Designing a minibinder against a PD-(D/E)XK nuclease

How do you cover a greasy patch that has charges around its edge? Nonpolar side chains gain from being buried, while charged ones resist losing their water unless they find a partner. A site on a PD-(D/E)XK nuclease superfamily protein from Bacillota poses this problem to a 90-residue minibinder. All structures and binding effects here are computed predictions, not experimental findings.

The target sequence: MLKATVSQETEKVAQILHDIHNSEIPILQYNDENSLSCIVTLAYLSARDTYRVEREEKTGKGFADFTFHPMRKADLPFILELKKDETVDIAIKQMKEKEYFQKFIKEHENVLLVAICYDSKIKNHTCKIESVYFREV

The starting binder: SEEELLFEEKFDFQISDDLKIVIEFELYRSENSYTLSVKINGKEFERSLEDFGGSKDKFFDFVEKAFLLAFRAKFAGDEKALDKLLKLLQ

At the start, the binder's first helix lays Phe60, Phe67, Leu68, Phe71 and Phe75 across the site, which centres on the target's helical Cys38, Ile39, Leu42 and Leu45. Binder residues also form salt bridges with target Glu24, Asp49 and Arg55. Each variant is made from the best design so far, called the parent, and edits always refer to the binder.

Q: Is the p.Arg72Glu variant predicted to outperform the parent at binding?

A: No, it underperforms, and the edit is dropped. Arg72, on the binder's helix, forms a salt bridge with target Glu24. Glutamate would set one negative charge beside another, so repulsion is a plausible cause, though the variant cannot be placed reliably on the target.

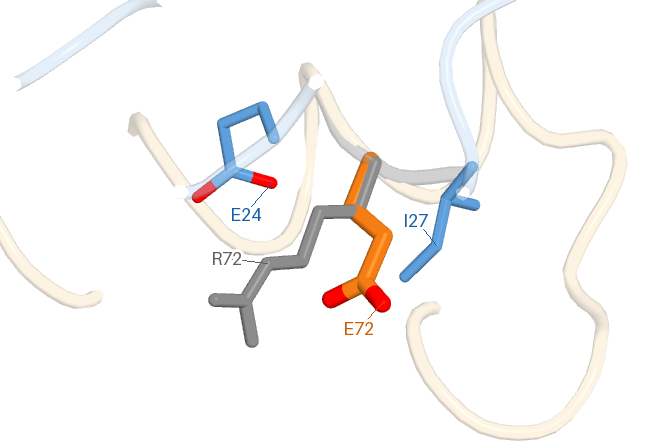
The p.Arg72Glu variant is laid onto the parent's pose near target Glu24 and Ile27, with the old side chain gray, the new one orange and target residues blue. In every panel, a dashed line is a polar contact in that particular model; the text goes by what most predictions agree on, which may be fewer bonds.

Q: Would the p.Val63Ala variant bind the target less well than the parent?

A: No, it is predicted to bind far better, and it becomes the parent. This helix position only grazes target Leu45, whether it holds valine or alanine, so the contacts do not explain the gain. Alanine suits a helix better than beta-branched valine does, and it may also give its neighbours room to settle.

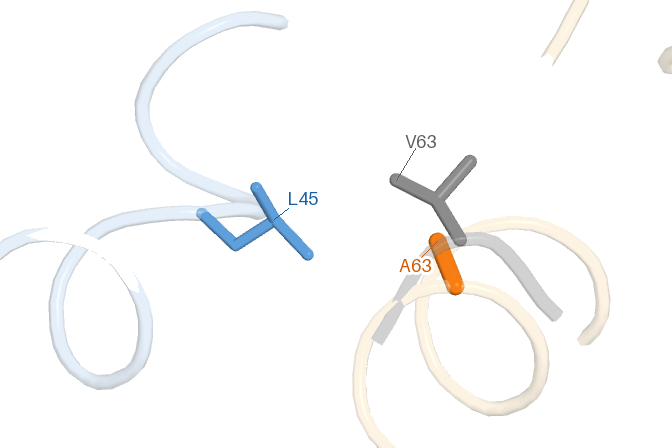
The p.Val63Ala edit is shown beside target Leu45.

Q: What verdict describes the predicted binding consequence of p.Phe60Thr?

A: Decline. The drop is large, and the parent stays. Binder Phe60 rests against target Leu45, Ser46 and Asp49, while the threonine variant has no dependable modelled position. A small, polar side chain probably cannot cover the surface that the ring does.

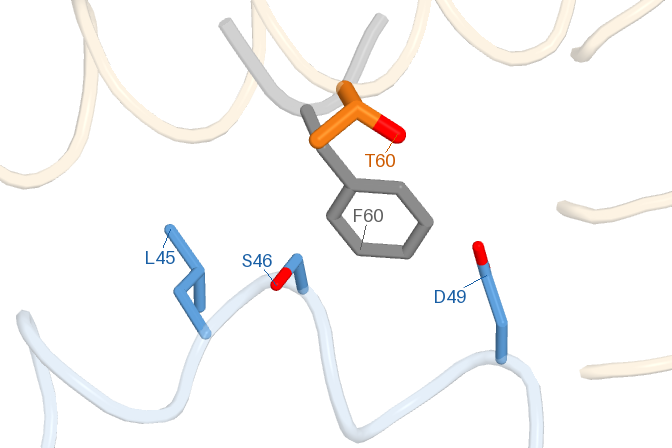
The p.Phe60Thr edit is shown with target Leu45, Ser46 and Asp49.

Q: Relative to the parent, would p.Phe67Ile be expected to raise or lower binding?

A: Lower it, most likely, and by a lot, so Phe67 stays. From the binder's helix, its ring reaches target Cys38, Thr41 and Leu42, whereas isoleucine meets Leu42 and Leu45. Both side chains are hydrophobic, which suggests that reach and shape matter here.

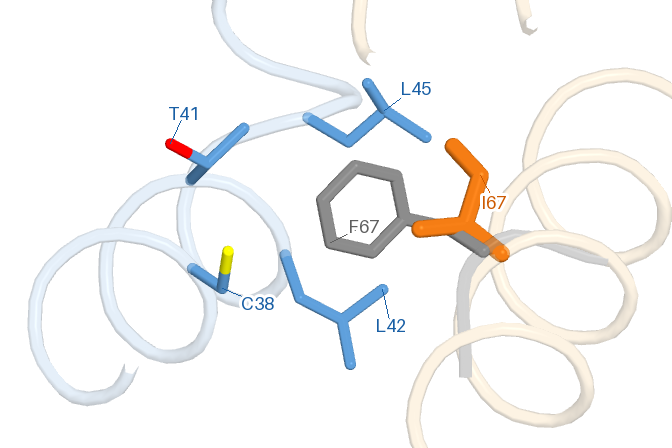
The p.Phe67Ile edit is shown with target Cys38, Thr41, Leu42 and Leu45.

Q: Does the p.Phe67Gln variant outperform the parent in predicted binding?

A: No, it underperforms badly and is set aside. The ring that lies on target Cys38, Thr41 and Leu42 is gone, and how the variant would sit is uncertain. Like isoleucine, glutamine lacks a broad flat face, and burying its amide probably adds a further cost.

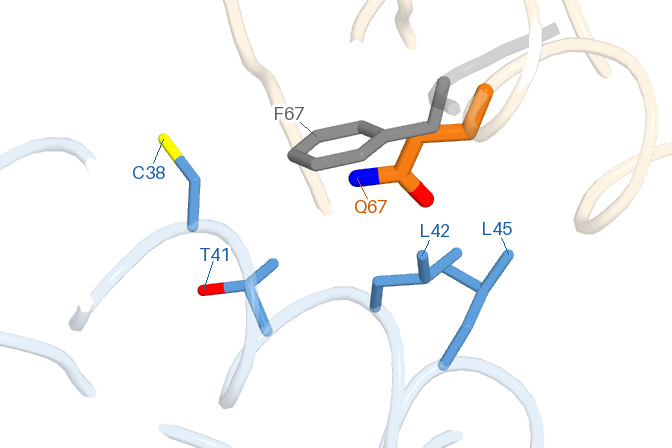
The p.Phe67Gln edit is shown with target Cys38, Thr41, Leu42 and Leu45.

Q: Would the p.Glu8Gln variant bind less well than the parent?

A: No, about as well by prediction, and the edit is not kept. Neither side chain at this position on the binder's first strand makes lasting contact with the target, which may be why removing the charge matters so little.

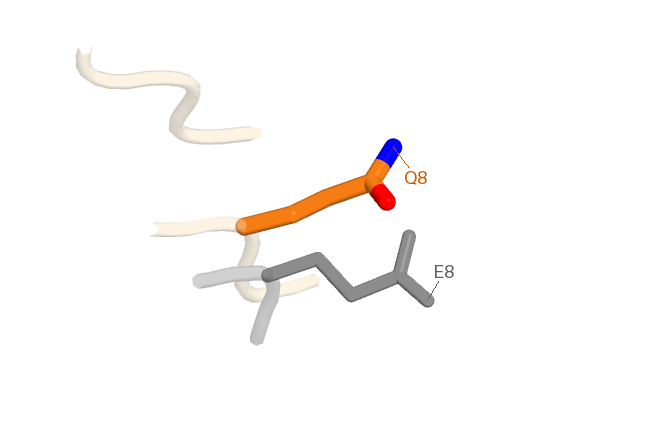
The p.Glu8Gln edit is shown, with no target residue close enough to draw.

Q: What do p.Phe60Met and p.Arg72Val together mean for modelled binding?

A: Decline. It is steep, and neither edit is kept. Binder Met60 still meets target Leu45 and Ser46 but misses Asp49. Binder Val72 rests on target Ile25, giving up the hydrogen bond that this parent's arginine makes to the backbone of Glu24. Elsewhere, binder Arg29 gains a salt bridge with target Asp49, and binder Phe67 loses target Thr41. The blame cannot be divided between the edits.

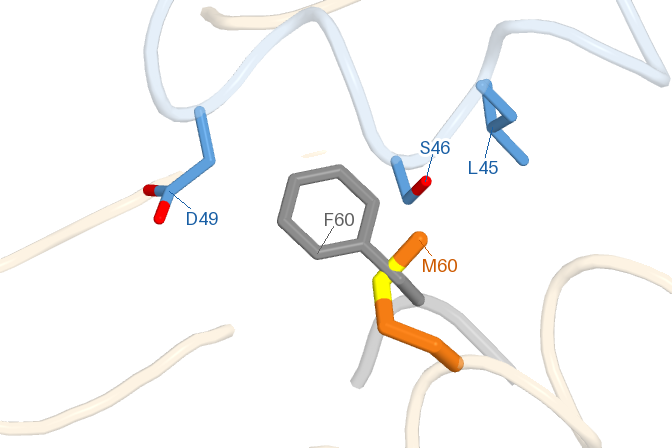
The p.Phe60Met edit is shown with target Leu45, Ser46 and Asp49.

Q: Would p.Tyr34His with p.Phe60Gln be expected to raise or lower binding?

A: Lower it sharply, most likely, so the parent stands. Tyr34, on the binder's third strand, lies against target Asp49 and hydrogen-bonds to it, while binder Phe60 covers target Leu45, Ser46 and Asp49. No trustworthy arrangement emerges for the variant. Losing the Phe60 ring would fit the earlier declines, but this pair does not isolate it.

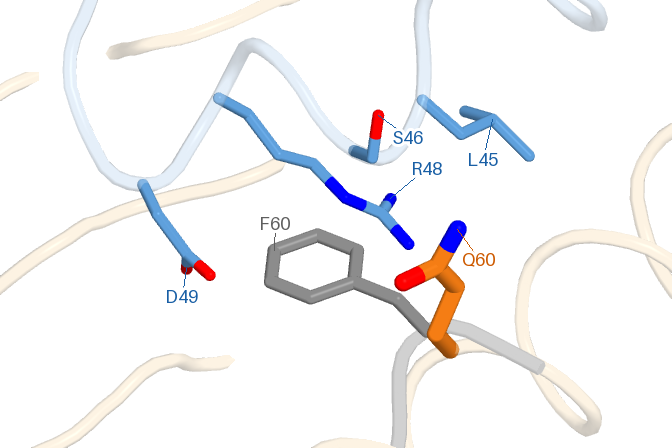
The p.Phe60Gln edit is shown with target Leu45, Ser46, Arg48 and Asp49.

Q: Is the p.Phe71Met variant predicted to outperform the parent?

A: Yes, it outperforms, and the edit is carried forward. On the binder's helix, Phe71 touches target Ile25, Ser35, Cys38 and Ile39. Methionine trades polar Ser35 for nonpolar Leu42 and keeps the rest, while binder Phe75 gains target Cys38. A flexible chain may follow this hydrophobic surface more closely than a rigid ring can.

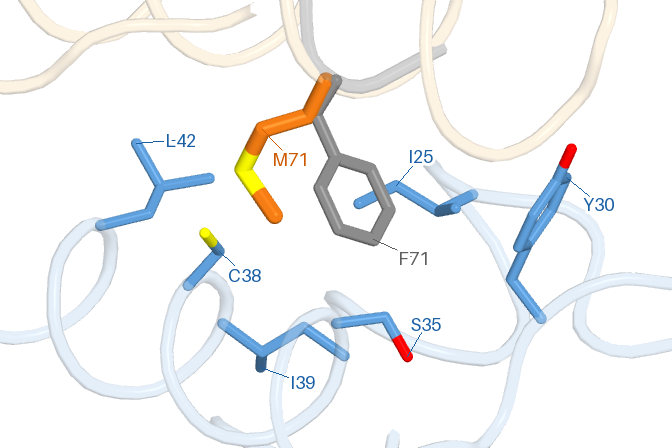
The p.Phe71Met edit is shown with target Ile25, Tyr30, Ser35, Cys38, Ile39 and Leu42.

Q: Would the p.Ser33Gln variant bind less well than the parent?

A: No, it is expected to bind about as well, and Ser33 stays. Neither residue at this position on the binder's third strand steadily engages the target. Binder Arg72 gains a salt bridge with target Glu24, so an added contact need not mean a better design.

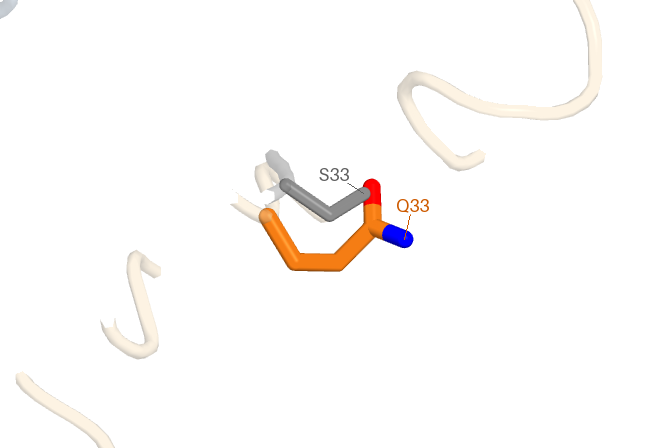
The p.Ser33Gln edit is shown, with no target residue near enough to include.

Q: What verdict sums up the computed effect of p.Glu9Gly with p.Phe75His on binding?

A: Decline. It is a large one, and both edits are discarded. Glycine removes the salt bridge from the binder's first strand to target Arg55, and may loosen that strand. On the helix, histidine replaces Phe75's packing against target Asn34, Ser35 and Cys38 with a hydrogen bond to Ser35. Either change, or both, could be responsible.

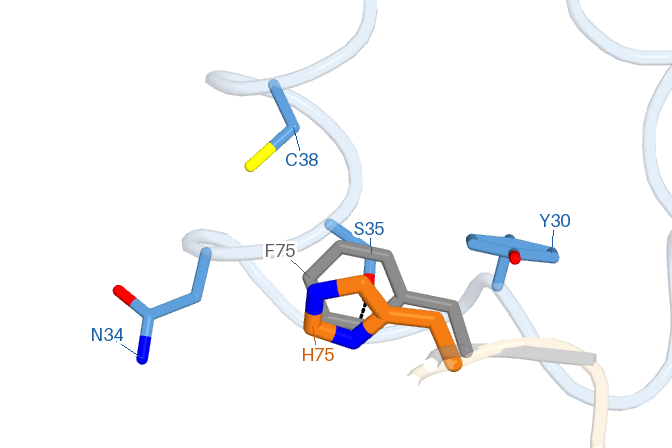
The p.Phe75His edit is shown with target Tyr30, Asn34, Ser35 and Cys38.

Q: Relative to the parent, would p.Tyr34Leu be expected to raise or lower binding?

A: Raise it, most likely, and this variant becomes the parent. Leucine gives up the tyrosine's hydrogen bond to target Asp49 and scarcely reaches that residue. However, binder Arg29 now forms a salt bridge with Asp49, and binder Leu6 gains a backbone hydrogen bond to target Arg48. Removing the bulky ring perhaps lets a charged partner approach the aspartate.

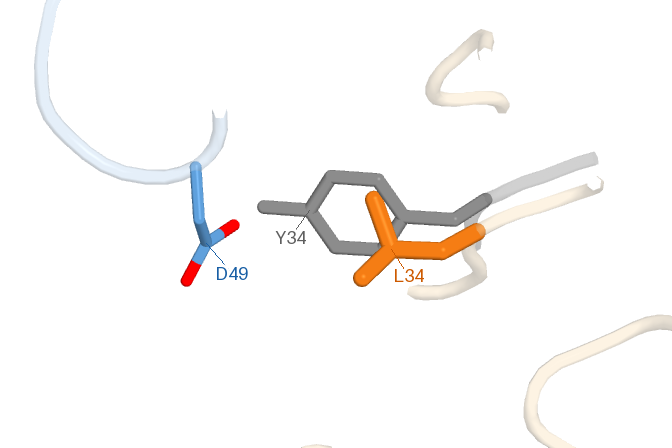
The p.Tyr34Leu edit is shown beside target Asp49.

Q: Does the variant with p.Ile21Val and p.Leu27Ile outperform the parent in modelled binding?

A: Yes, it outperforms, and both edits are carried forward. They lie on the binder's second strand, where position 21 has no steady hold on the target before or after. Binder Leu27 just brushes target Arg48, whereas isoleucine settles against target Leu45. That packing could help, as could the liking of beta-branched residues for strands, but neither edit is tested alone.

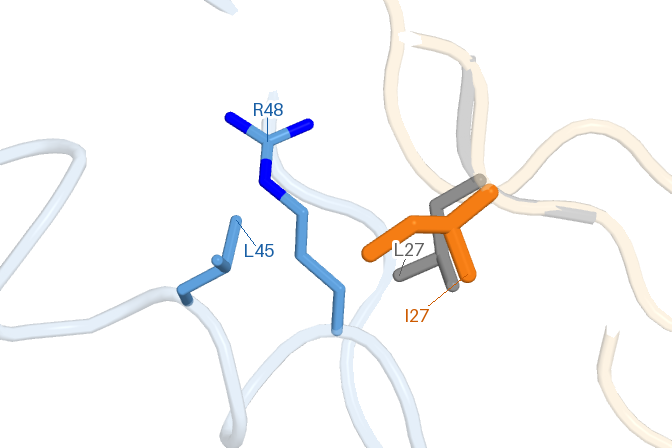
The p.Leu27Ile edit is shown with target Leu45 and Arg48.

Q: Would the p.Lys20Arg variant bind less well than the parent?

A: No, the prediction is that it binds about as well, and Lys20 remains. The edit preserves a positive charge on the binder's second strand, and neither side chain has a persistent partner on the target.

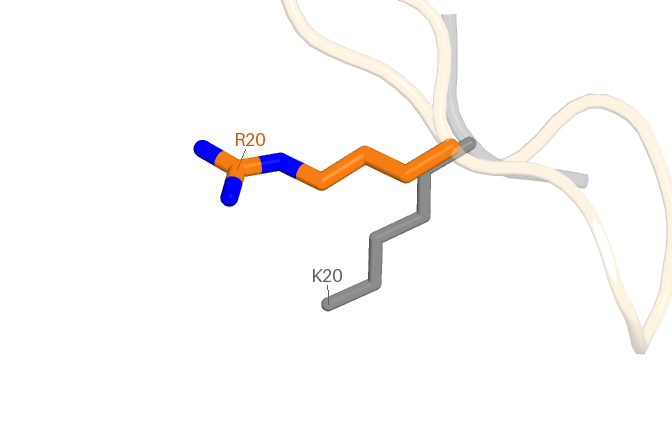
The p.Lys20Arg edit is shown, with no target residue within drawing range.

Q: What is the predicted binding consequence of p.Arg29His with p.Leu68Val?

A: Decline. The parent is retained. Arg29, on the binder's second strand, holds target Asp49 by a salt bridge and a hydrogen bond to its backbone, and histidine keeps neither. On the helix, the shorter Val68 retains target Glu24 and Leu42 but loses Ile25. Binder Leu6 also loses its hydrogen bond to target Arg48, and binder Met71 loses target Leu42, although binder Phe67 gains target Cys38. Shorter reach at either edited position might account for the result.

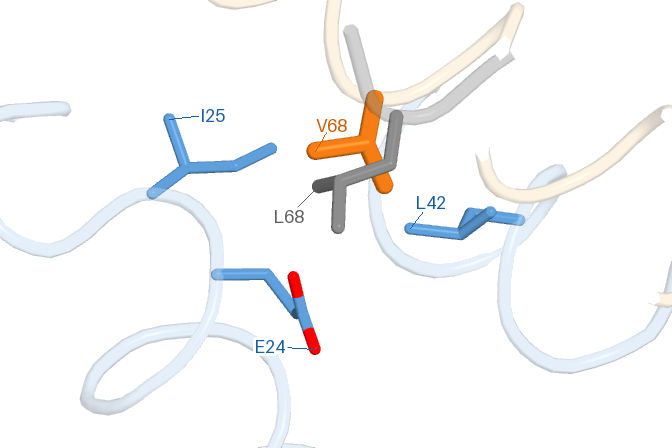
The p.Leu68Val edit is shown with target Glu24, Ile25 and Leu42.

Q: Would p.Glu4Ser with p.Phe75His be expected to raise or lower binding?

A: Lower it, most likely, and neither edit is kept. Glu4, on the binder's first strand, has only a glancing contact with the target's own Met71, which serine loses. Binder Phe75 covers target Leu28, Asn34, Ser35 and Cys38, while histidine meets Tyr30, Ser35 and Cys38. The more polar ring is a reasonable suspect, since both variants carrying it fall behind, but each has a second edit.

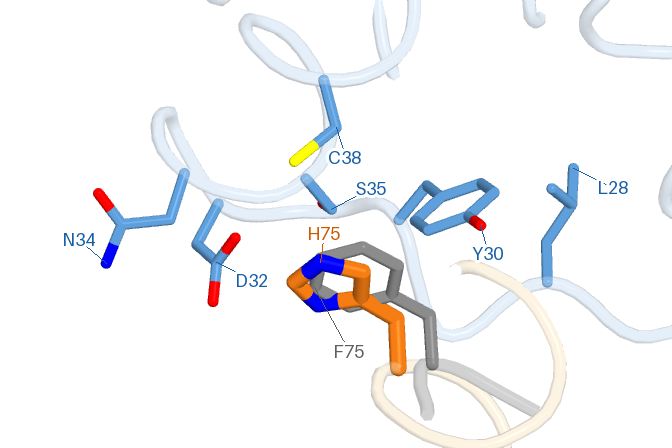
The p.Phe75His edit is shown with target Leu28, Tyr30, Asp32, Asn34, Ser35 and Cys38.

Q: Is the p.Phe75Val variant predicted to outperform the parent?

A: No, it underperforms, and Phe75 stays. Valine touches target Leu28 and Tyr30 but leaves Asn34, Ser35 and Cys38. The losses spread, as binder Phe11 parts from target Cys38 and binder Met71 from target Ile25 and Ile39. The large ring seems both to cover its own patch and to help seat nearby side chains.

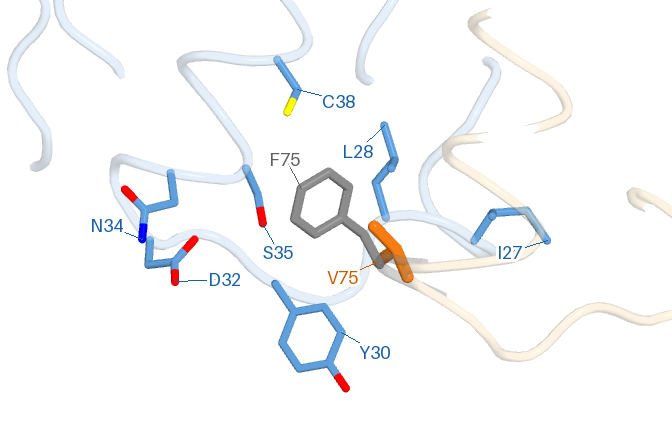
The p.Phe75Val edit is shown with target Ile27, Leu28, Tyr30, Asp32, Asn34, Ser35 and Cys38.

The best design overall carries p.Ile21Val, p.Leu27Ile, p.Tyr34Leu, p.Val63Ala and p.Phe71Met. It is predicted to bind far better than the starting binder, and its interface is modelled with confidence.

Its sequence: SEEELLFEEKFDFQISDDLKVVIEFEIYRSENSLTLSVKINGKEFERSLEDFGGSKDKFFDFAEKAFLLAMRAKFAGDEKALDKLLKLLQ

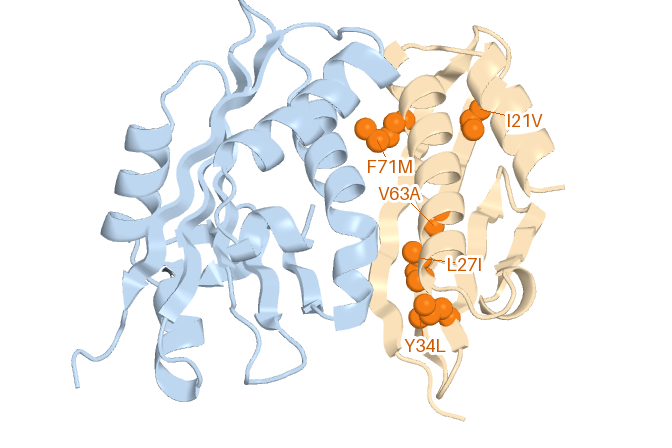
The whole final complex is shown with the target pale blue, the binder pale orange and the side chains that differ from the start as orange spheres.

So what does this target want from a binder? The predictions favor a helix with a hydrophobic face of the proper shape: phenylalanine at binder positions 60, 67 and 75, and flexible methionine at 71 against target Ile25, Cys38, Ile39 and Leu42, with binder Leu68 alongside. They also favor alanine over valine at binder position 63 and leucine over tyrosine at 34, though both preferred residues hardly touch the target. From the strands, binder Phe7 and Ile27 add cover over target Leu45, the isoleucine being supported only in company with Val21.

Around the edge, the favored design supplies polar partners. Binder Arg29 and Lys56 pair with target Asp49, binder Glu9 pairs with target Arg55, and binder Leu6 and Arg72 make hydrogen bonds involving the backbone with target Arg48 and Glu24, respectively. Of these binder positions, only 72 is tested alone. The predictions argue against placing an acid there, near target Glu24, and against replacing the binder's rings at 60, 67 and 75 with smaller or more polar side chains.